Reading the interface between a nanobody and a LysR family regulator

The target is a LysR family transcriptional regulator from Flavobacteriia, possibly just one domain of it. The site is a largely helical surface bordered by strands and loops.

Target sequence: MDEQQAFQIECRVWINSNNESFLGKGRITLLKNIQHYGSISKAAKEMGMSYKKAWSLVSSMNSKFKIPLVIGSVGGTNGGGSCLSETGRSLINIYDSIIDSNQEFLKNELQKLDIIA

Starting nanobody: QVQLQESGGGLVQAGGSLRLSCTTSGLTSRFLDFSWFRQAPGEEREFVGAIMRNGPITDYADSVKGRFTISRDNAKNTFYLQMNSLKTEDTAVYYCAALAPGRRSGLDADMYWGQGTQVTVSS

Predicted complex (target, then binder):
């Protein structure tokens, strides 16, 4: 039984800081879109997220982290715009690496079910 | 309790300029992330622009980019919206809004609104 009837495993991963949600798929996607579009408002629109929610998430992340994840862009129109700091880019890479490694591990463990099914 | 009061609205000719002010009380302006919104009759409230307290970030709606500038004066607990090259479609009630730490800090910030100031741009 190959790919037509194979089992699949679904998993959500997020990181807490001091018992509070800090970094998960939603926040990572927002950071990626801010980097891509250069704007918090454009990133929010692309995700179907209200500006209030996007602004609140950015404010929360920046205030909890010693090094801001989202910073002002020097090359933006009329000096405005936003991008990620080096720390913000590094956190995206770390989160994605965790997801990739976890999915690889889970896929290998799930093969035990395929064998006995 | 954070309170916001807009001022500086009025009637202006297209192509003209106007500066709105938003004075804060209850928490000093340096602890606030701040934004301007506007609402034309029969329309939903629309984001205009924002300025964050950390890593000073400004962000603007495409419709006002290059014409509007947000600034702050923490000594006066005041935020500004400088509006240049005004168009008739800029006619709206303008609201200032601030995000401050909530009781359950770390999840969401609390948002506070002013009562609004009318801007009318005549052709």
């Amino acid at each position: 039984m190959d790919e037509q009837q194979a089992f699949q495993i679904e998993c959500r991963v997020w990181i807490n800081s001091n018992n509070e949600s800090f970094l998960g798929k939603g926040r990572i996607t927002l950071l990626k879109n801010i980097q891509h579009y250069g704007s918090i408002s454009k990133a929010a629109k692309e995700m179907g997220m209200s500006y209030k929610k996007a602004w609140s998430l950015v404010s929360s992340m920046n205030s909890k982290f010693k090094i801001p994840l989202v910073i002002g862009s020097v090359g933006g129109t009329n000096g405005g715009g936003s991008c990620l700091s080096e720390t913000g880019r590094s956190l995206i890479n770390i989160y994605d690496s965790i997801i990739d490694s976890n999915q690889e591990f889970l896929k290998n463990e799930l093969q035990k079910l395929d064998i006995i099914a | 309790q954070v309170q916001l009061q807009e001022s500086g609205g009025g009637l202006v000719q297209a192509g003209g300029s106007l500066r709105l002010s938003c004075t804060t009380s209850g928490l000093t302006s340096r602890f606030l992330d701040f934004s301007w919104f506007r609402q034309a009759p029969g329309e939903e409230r629309e984001f205009v622009g924002a300025i964050m307290r950390n890593g000073p970030i400004t962000d603007y709606a495409d419709s006002v980019k290059g014409r509007f500038t947000i600034s702050r004066d923490n000594a006066k607990n005041t935020f500004y919206l400088q509006m240049n090259s005004l168009k008739t479609e800029d006619t709206a009630v303008y609201y200032c809004a601030a995000l401050a730490p909530g009781r359950r800090s770390g999840l969401d910030a609390d948002m506070y609104w002013g009562q609004g100031t009318q801007v009318t741009v005549s052709s």

Residues are numbered sequentially along each chain, not by an antibody scheme. All structures and binding outcomes here are computed predictions, not measurements.

At the start, the binder's Asp33, Ala50, Met52 and Leu99 gather around target Trp55, while its Asp59 hydrogen-bonds to target Ser39 and Ser41. Each mutant is made from, and compared with, the best design so far.

What happens with L99D and G106V together in CDR3? The mutant is a poorer predicted binder, with no reliable pose. Leu99 lay against target Trp55, and Gly106 made a backbone hydrogen bond to target Lys64. A charge beside the aromatic ring or a branched residue in place of flexible glycine could each be responsible.

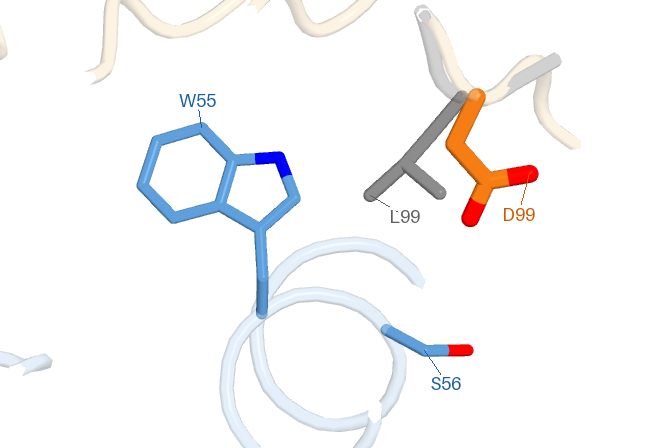
L99D laid onto the earlier pose near target Trp55 and Ser56, with the old side chain gray, the new orange and target residues blue. The close-ups each come from a single predicted structure, whose polar contacts are dashed; some don't hold up in repeat predictions, and the text doesn't count them.

How does S105Y in CDR3 fare? The modelled interface is about as good as before. Serine grazes target Glu20, and tyrosine only adds a brush with Ser60. The binder's Asp108 loses its salt bridge to target Lys53 at no evident net cost.

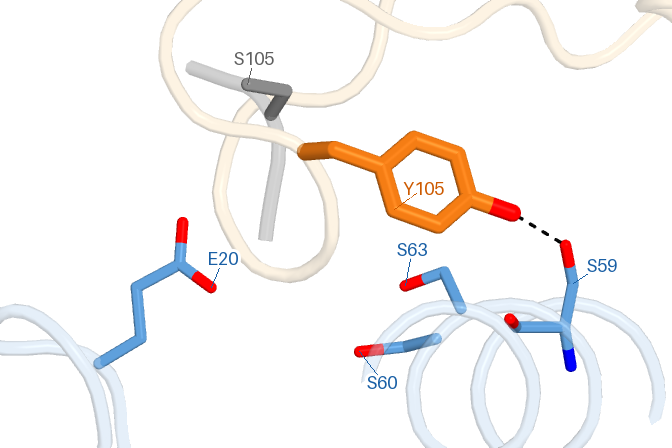
S105Y with target Glu20, Ser59, Ser60 and Ser63.

What about I57Q in CDR2? It is computed to be unfavorable. Isoleucine rests on the target strand formed by Val70, Ile71 and Gly72, and with glutamine no dependable pose emerges. A polar amide probably suits this greasy patch poorly.

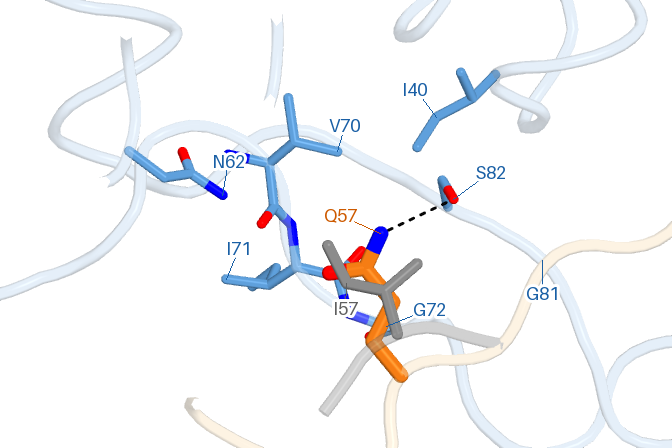
I57Q with target Ile40, Val70, Ile71 and Gly72.

Does R53N in CDR2 make a difference? Predicted binding is essentially unchanged. Arginine only skims target Ser59 and Ser63, and asparagine makes no lasting contact, so the positive charge seems dispensable.

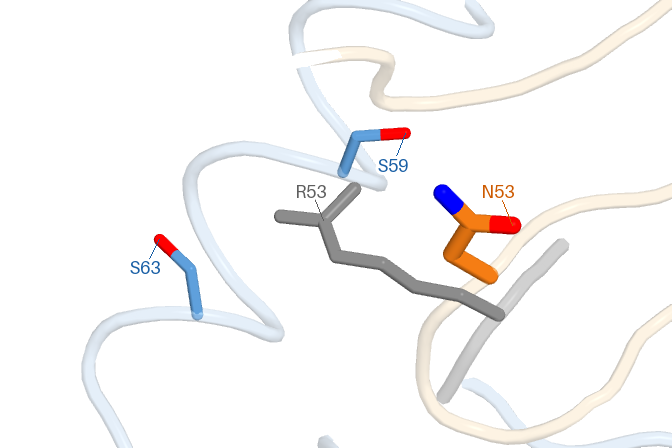
R53N with target Ser59 and Ser63.

What does S105M do in CDR3? It is computed to be roughly neutral. Methionine settles against target Ser60, where serine only grazed Glu20. Elsewhere, binder Asp108 trades target Lys53 for Lys52, and binder Asp62 loses its salt bridge to target Lys42. The changes may simply cancel.

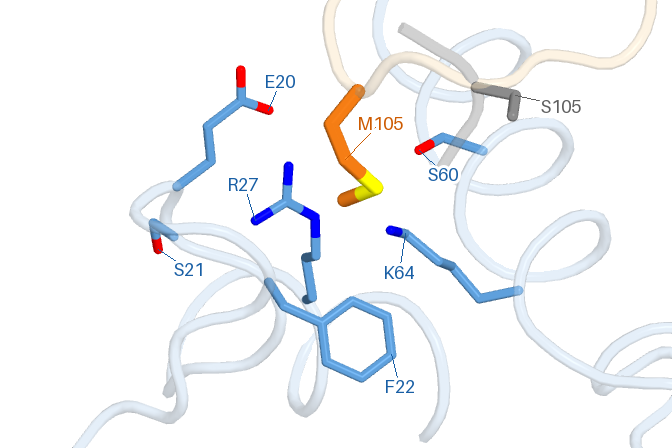
S105M on the new pose, with target Glu20, Arg27, Ser60 and Lys64.

What follows from G55Y in CDR2? The modelled interface improves, and this becomes the best design so far. Glycine had no stable contact, whereas tyrosine lies against target Asn62 and Pro68, and binder Leu32 now meets target Ser59. Aromatic rings pair well with proline, so the gain plausibly comes from covering unused surface.

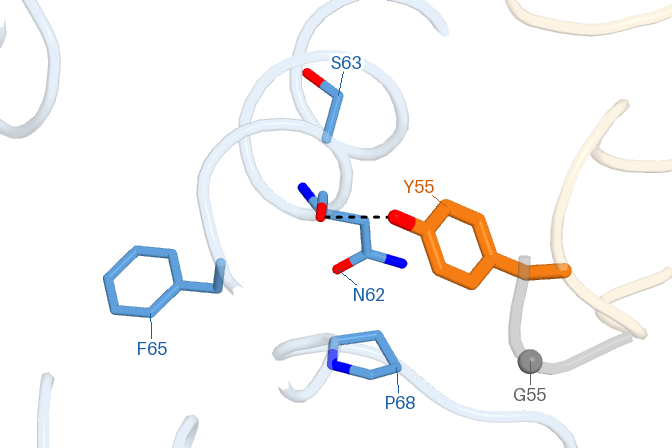
G55Y with target Asn62, Ser63, Phe65 and Pro68.

And L107D in CDR3? The mutant is a better predicted binder, and the edit is carried forward. Leucine leaned on target Arg27, yet aspartate has no consistent partner, so its own contacts do not explain the gain. The binder may sit differently, since its Leu32, Ala50 and Tyr60 newly reach target Ser56, Tyr51 and Gly79, respectively.

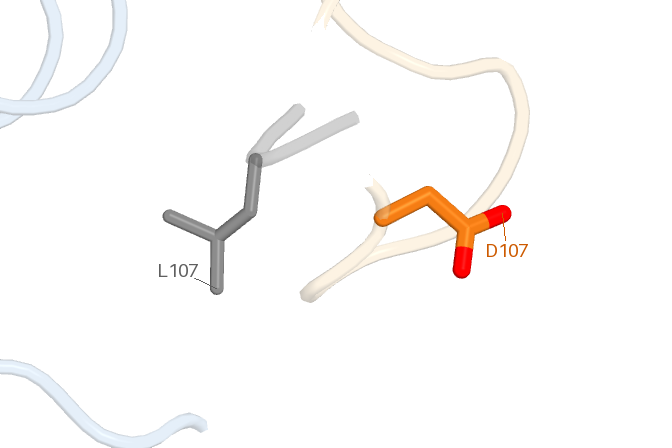
L107D on the new pose, with no target residue near enough to draw.

How does P56G in CDR2 compare? The modelled interface holds level, so proline stays. Both residues merely brush target Gly72. The presumably looser loop lets binder Tyr55 form a backbone hydrogen bond with Gly72, but the new contacts of binder Leu32 with target Ser56 and binder Tyr60 with target Gly79 go.

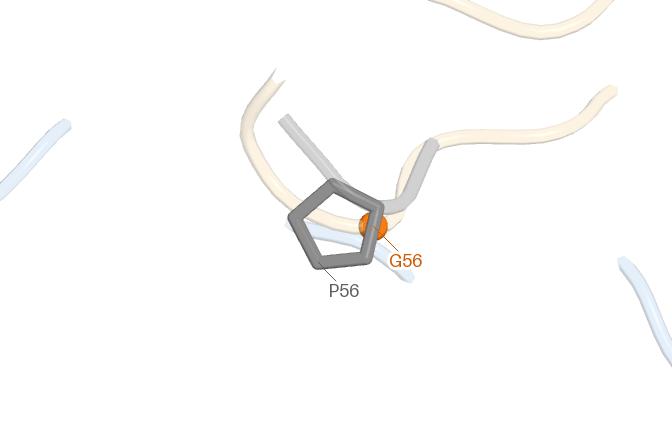
P56G, with no target residue within drawing range.

What comes of G106P in CDR3? The mutant is a comparable predicted binder and is not kept. Gly106 has by now no regular contact, and proline only skims target Ser56 and Ser60. Binder Asp107 gains a hydrogen bond to Ser60, perhaps offset by binder Leu32 leaving the target.

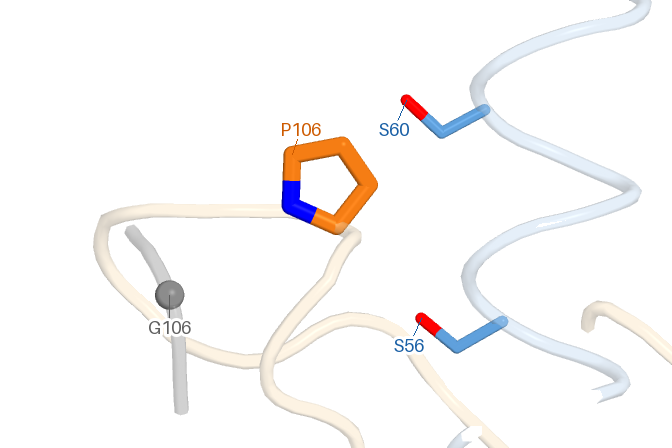
G106P on the new pose, with target Ser56 and Ser60.

What if CDR1 takes both L32A and S35R? The modelled interface deteriorates sharply, leaving no trustworthy pose. Leu32 covered target Ser56 and Ser59, and Ser35 hydrogen-bonded to target Tyr51. Alanine may be too short to reach, or arginine too bulky and ill-suited to the nearby target Lys52. The pair cannot tell us which.

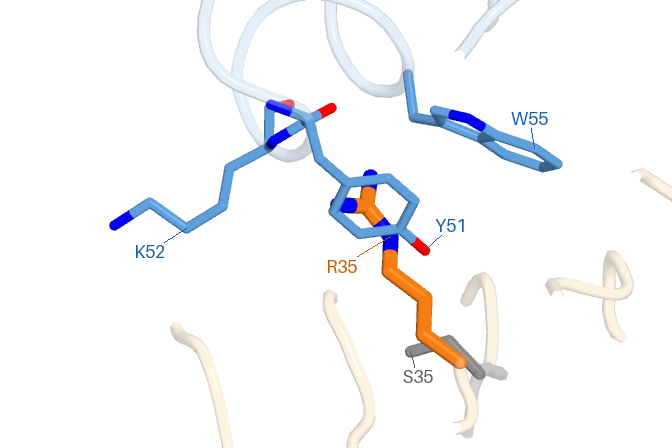
S35R laid onto the earlier pose, with target Tyr51, Lys52 and Trp55.

What is the effect of Y55G in CDR2? It is computed to be strongly unfavorable. The packing on target Asn62 and Pro68 disappears, the pose shifts, and binder Leu32 comes off target Ser56 and Ser59. Since Asp107 is still present, this reversal isolates the tyrosine and suggests that its ring helps hold the binder in position.

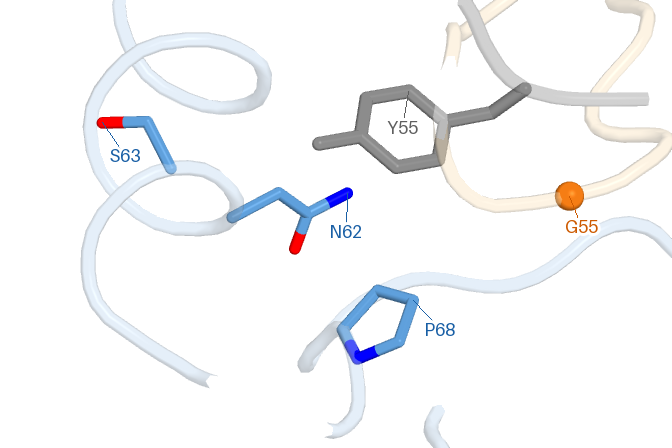
Y55G with target Asn62, Ser63 and Pro68.

How about L32S in CDR1 with M111Y in CDR3? The result is a much poorer predicted binder that finds no convincing pose. Leu32 lay on target Ser56 and Ser59, and Met111 on target Tyr51 and Lys52. Serine offers less nonpolar surface, and a rigid ring may not fit where pliable methionine does. Either could account for the loss.

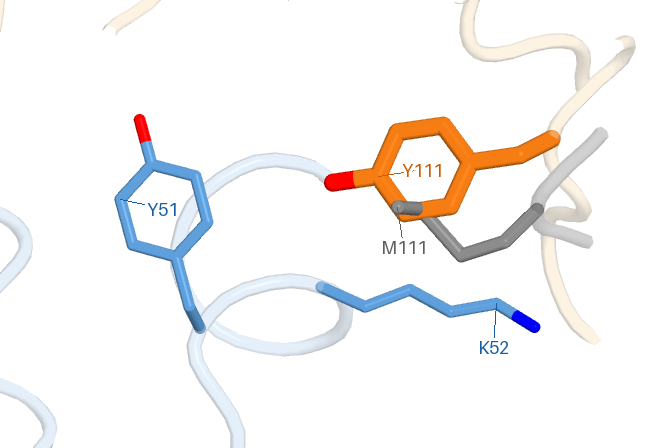
M111Y with target Tyr51 and Lys52.

Where do L32I in CDR1 and I51S in CDR2 lead? The modelled interface deteriorates. Ile32 does not hold leucine's contacts with target Ser56 and Ser59, while binder position 51 hardly touches target Trp55 before or after. Binder Asp33 also switches its hydrogen bond from target Tyr51 to Ser59. Leucine's shape may matter, or Ile51 may support CDR2 from within.

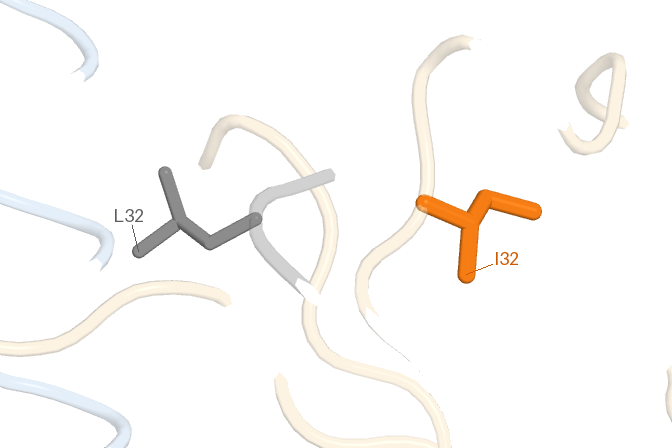
L32I on the new pose, with no target residue close enough to show.

What do D33N in CDR1 and D59E in CDR2 bring? Together they are computed to be favorable, and both are carried forward. Asn33 keeps the hydrogen bond to target Tyr51 and the packing on Trp55, without the charge. Glu59 keeps aspartate's bonds to target Ser39, Ser41 and the backbone of Ile40 and Ser41. One carbon longer, it also bonds to Ser82 and rests on Ile40. Binder Tyr55 adds hydrogen bonds to the backbone of target Asn62 and Ser63. Longer reach and less charge beside the tryptophan are both plausible reasons, but neither edit is tested alone.

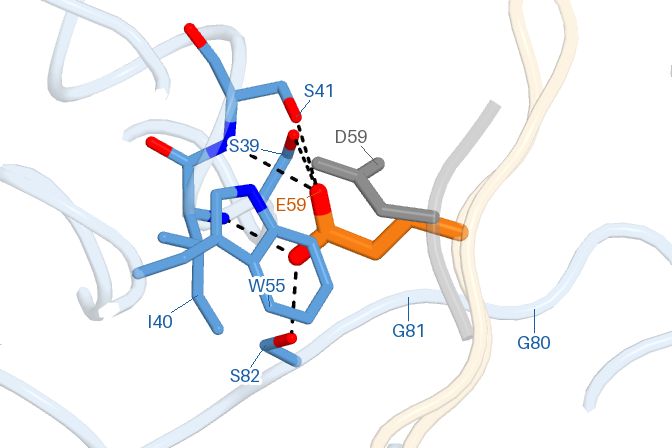
D59E with target Ser39, Ile40, Ser41, Trp55 and Ser82.

How does P56G in CDR2 behave in this setting? Predicted binding stays about the same, and proline remains. The position still only grazes target Gly72. Binder Tyr55 gains a backbone bond to Gly72 but gives up its bonds to target Asn62 and Ser63, apparently an even exchange.

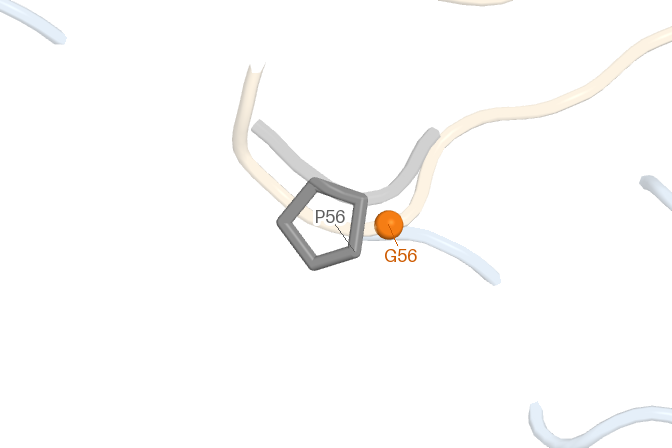
P56G, with no target residue near enough to appear.

What happens with N33T in CDR1 and E59P in CDR2? The pair is computed to be highly unfavorable, and no reliable pose results. Proline cannot make glutamate's side-chain hydrogen bonds to target Ser39, Ser41 and Ser82, and may distort the binder's backbone. Threonine may also fall short of target Tyr51, which Asn33 reached, so the blame cannot be divided.

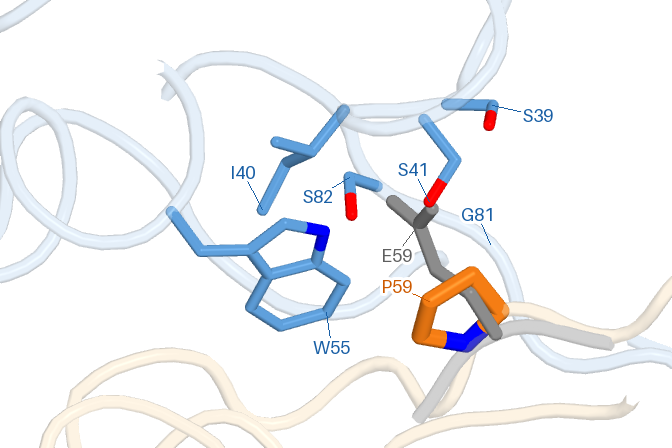
E59P laid onto the earlier pose, with target Ser39, Ile40, Ser41 and Ser82.

What of T58Q in CDR2 with G106P in CDR3? The modelled interface is neither better nor worse, and neither edit is kept. Gln58 retains threonine's hydrogen bond to target Gly81, understandably, as it joins backbone to backbone. Pro106 lightly touches target Glu20, Ser56 and Ser60, where glycine had no lasting contact.

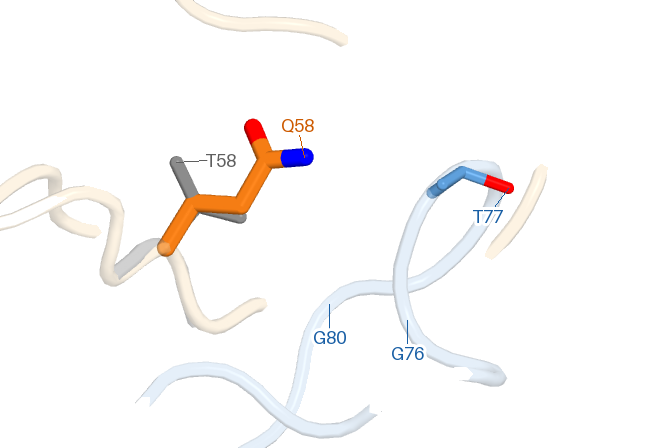
T58Q with target Gly76, Thr77 and Gly80.

The best design overall carries D33N, G55Y, D59E and L107D. It is a far better predicted binder than the start, though its modelled interface is only moderately certain.

Final nanobody: QVQLQESGGGLVQAGGSLRLSCTTSGLTSRFLNFSWFRQAPGEEREFVGAIMRNYPITEYADSVKGRFTISRDNAKNTFYLQMNSLKTEDTAVYYCAALAPGRRSGDDADMYWGQGTQVTVSS

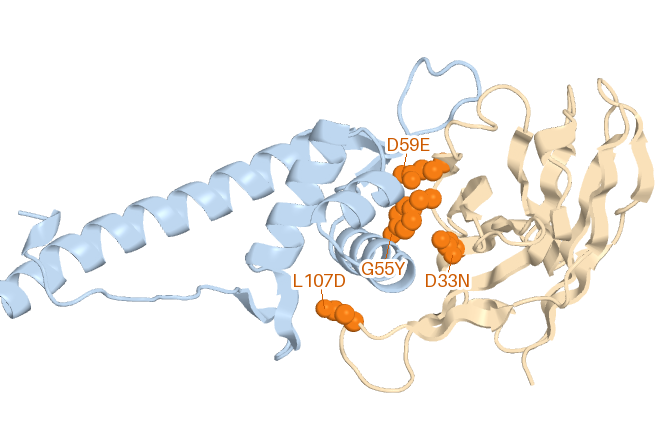
The final complex, with the target pale blue, the binder pale orange and the changed side chains as orange spheres.

So what does this target want? The predictions favor nonpolar binder side chains around its Trp55, here Ala50, Met52, Ile57 and Leu99, with Ile57 also covering target Val70 and Ile71. They favor tyrosine at binder position 55, against target Asn62 and Pro68. They favor Glu59, bonding to target Ser39, Ser41 and Ser82, in combination with Asn33, bonding to target Tyr51. Asp107 is preferred to leucine for reasons that remain unclear.

The binder's Leu32, on target Ser56 and Ser59, and its Met111, on target Tyr51 and Lys52, look worth keeping, though both were changed only in pairs. Binder positions 53, 56, 58, 105 and 106 tolerate some substitutions without predicted gain. The predictions argue most directly against glycine at binder position 55 and glutamine at 57. On weaker, paired evidence, they also discourage a charge at 99, a bulky cation at 35 and proline at 59.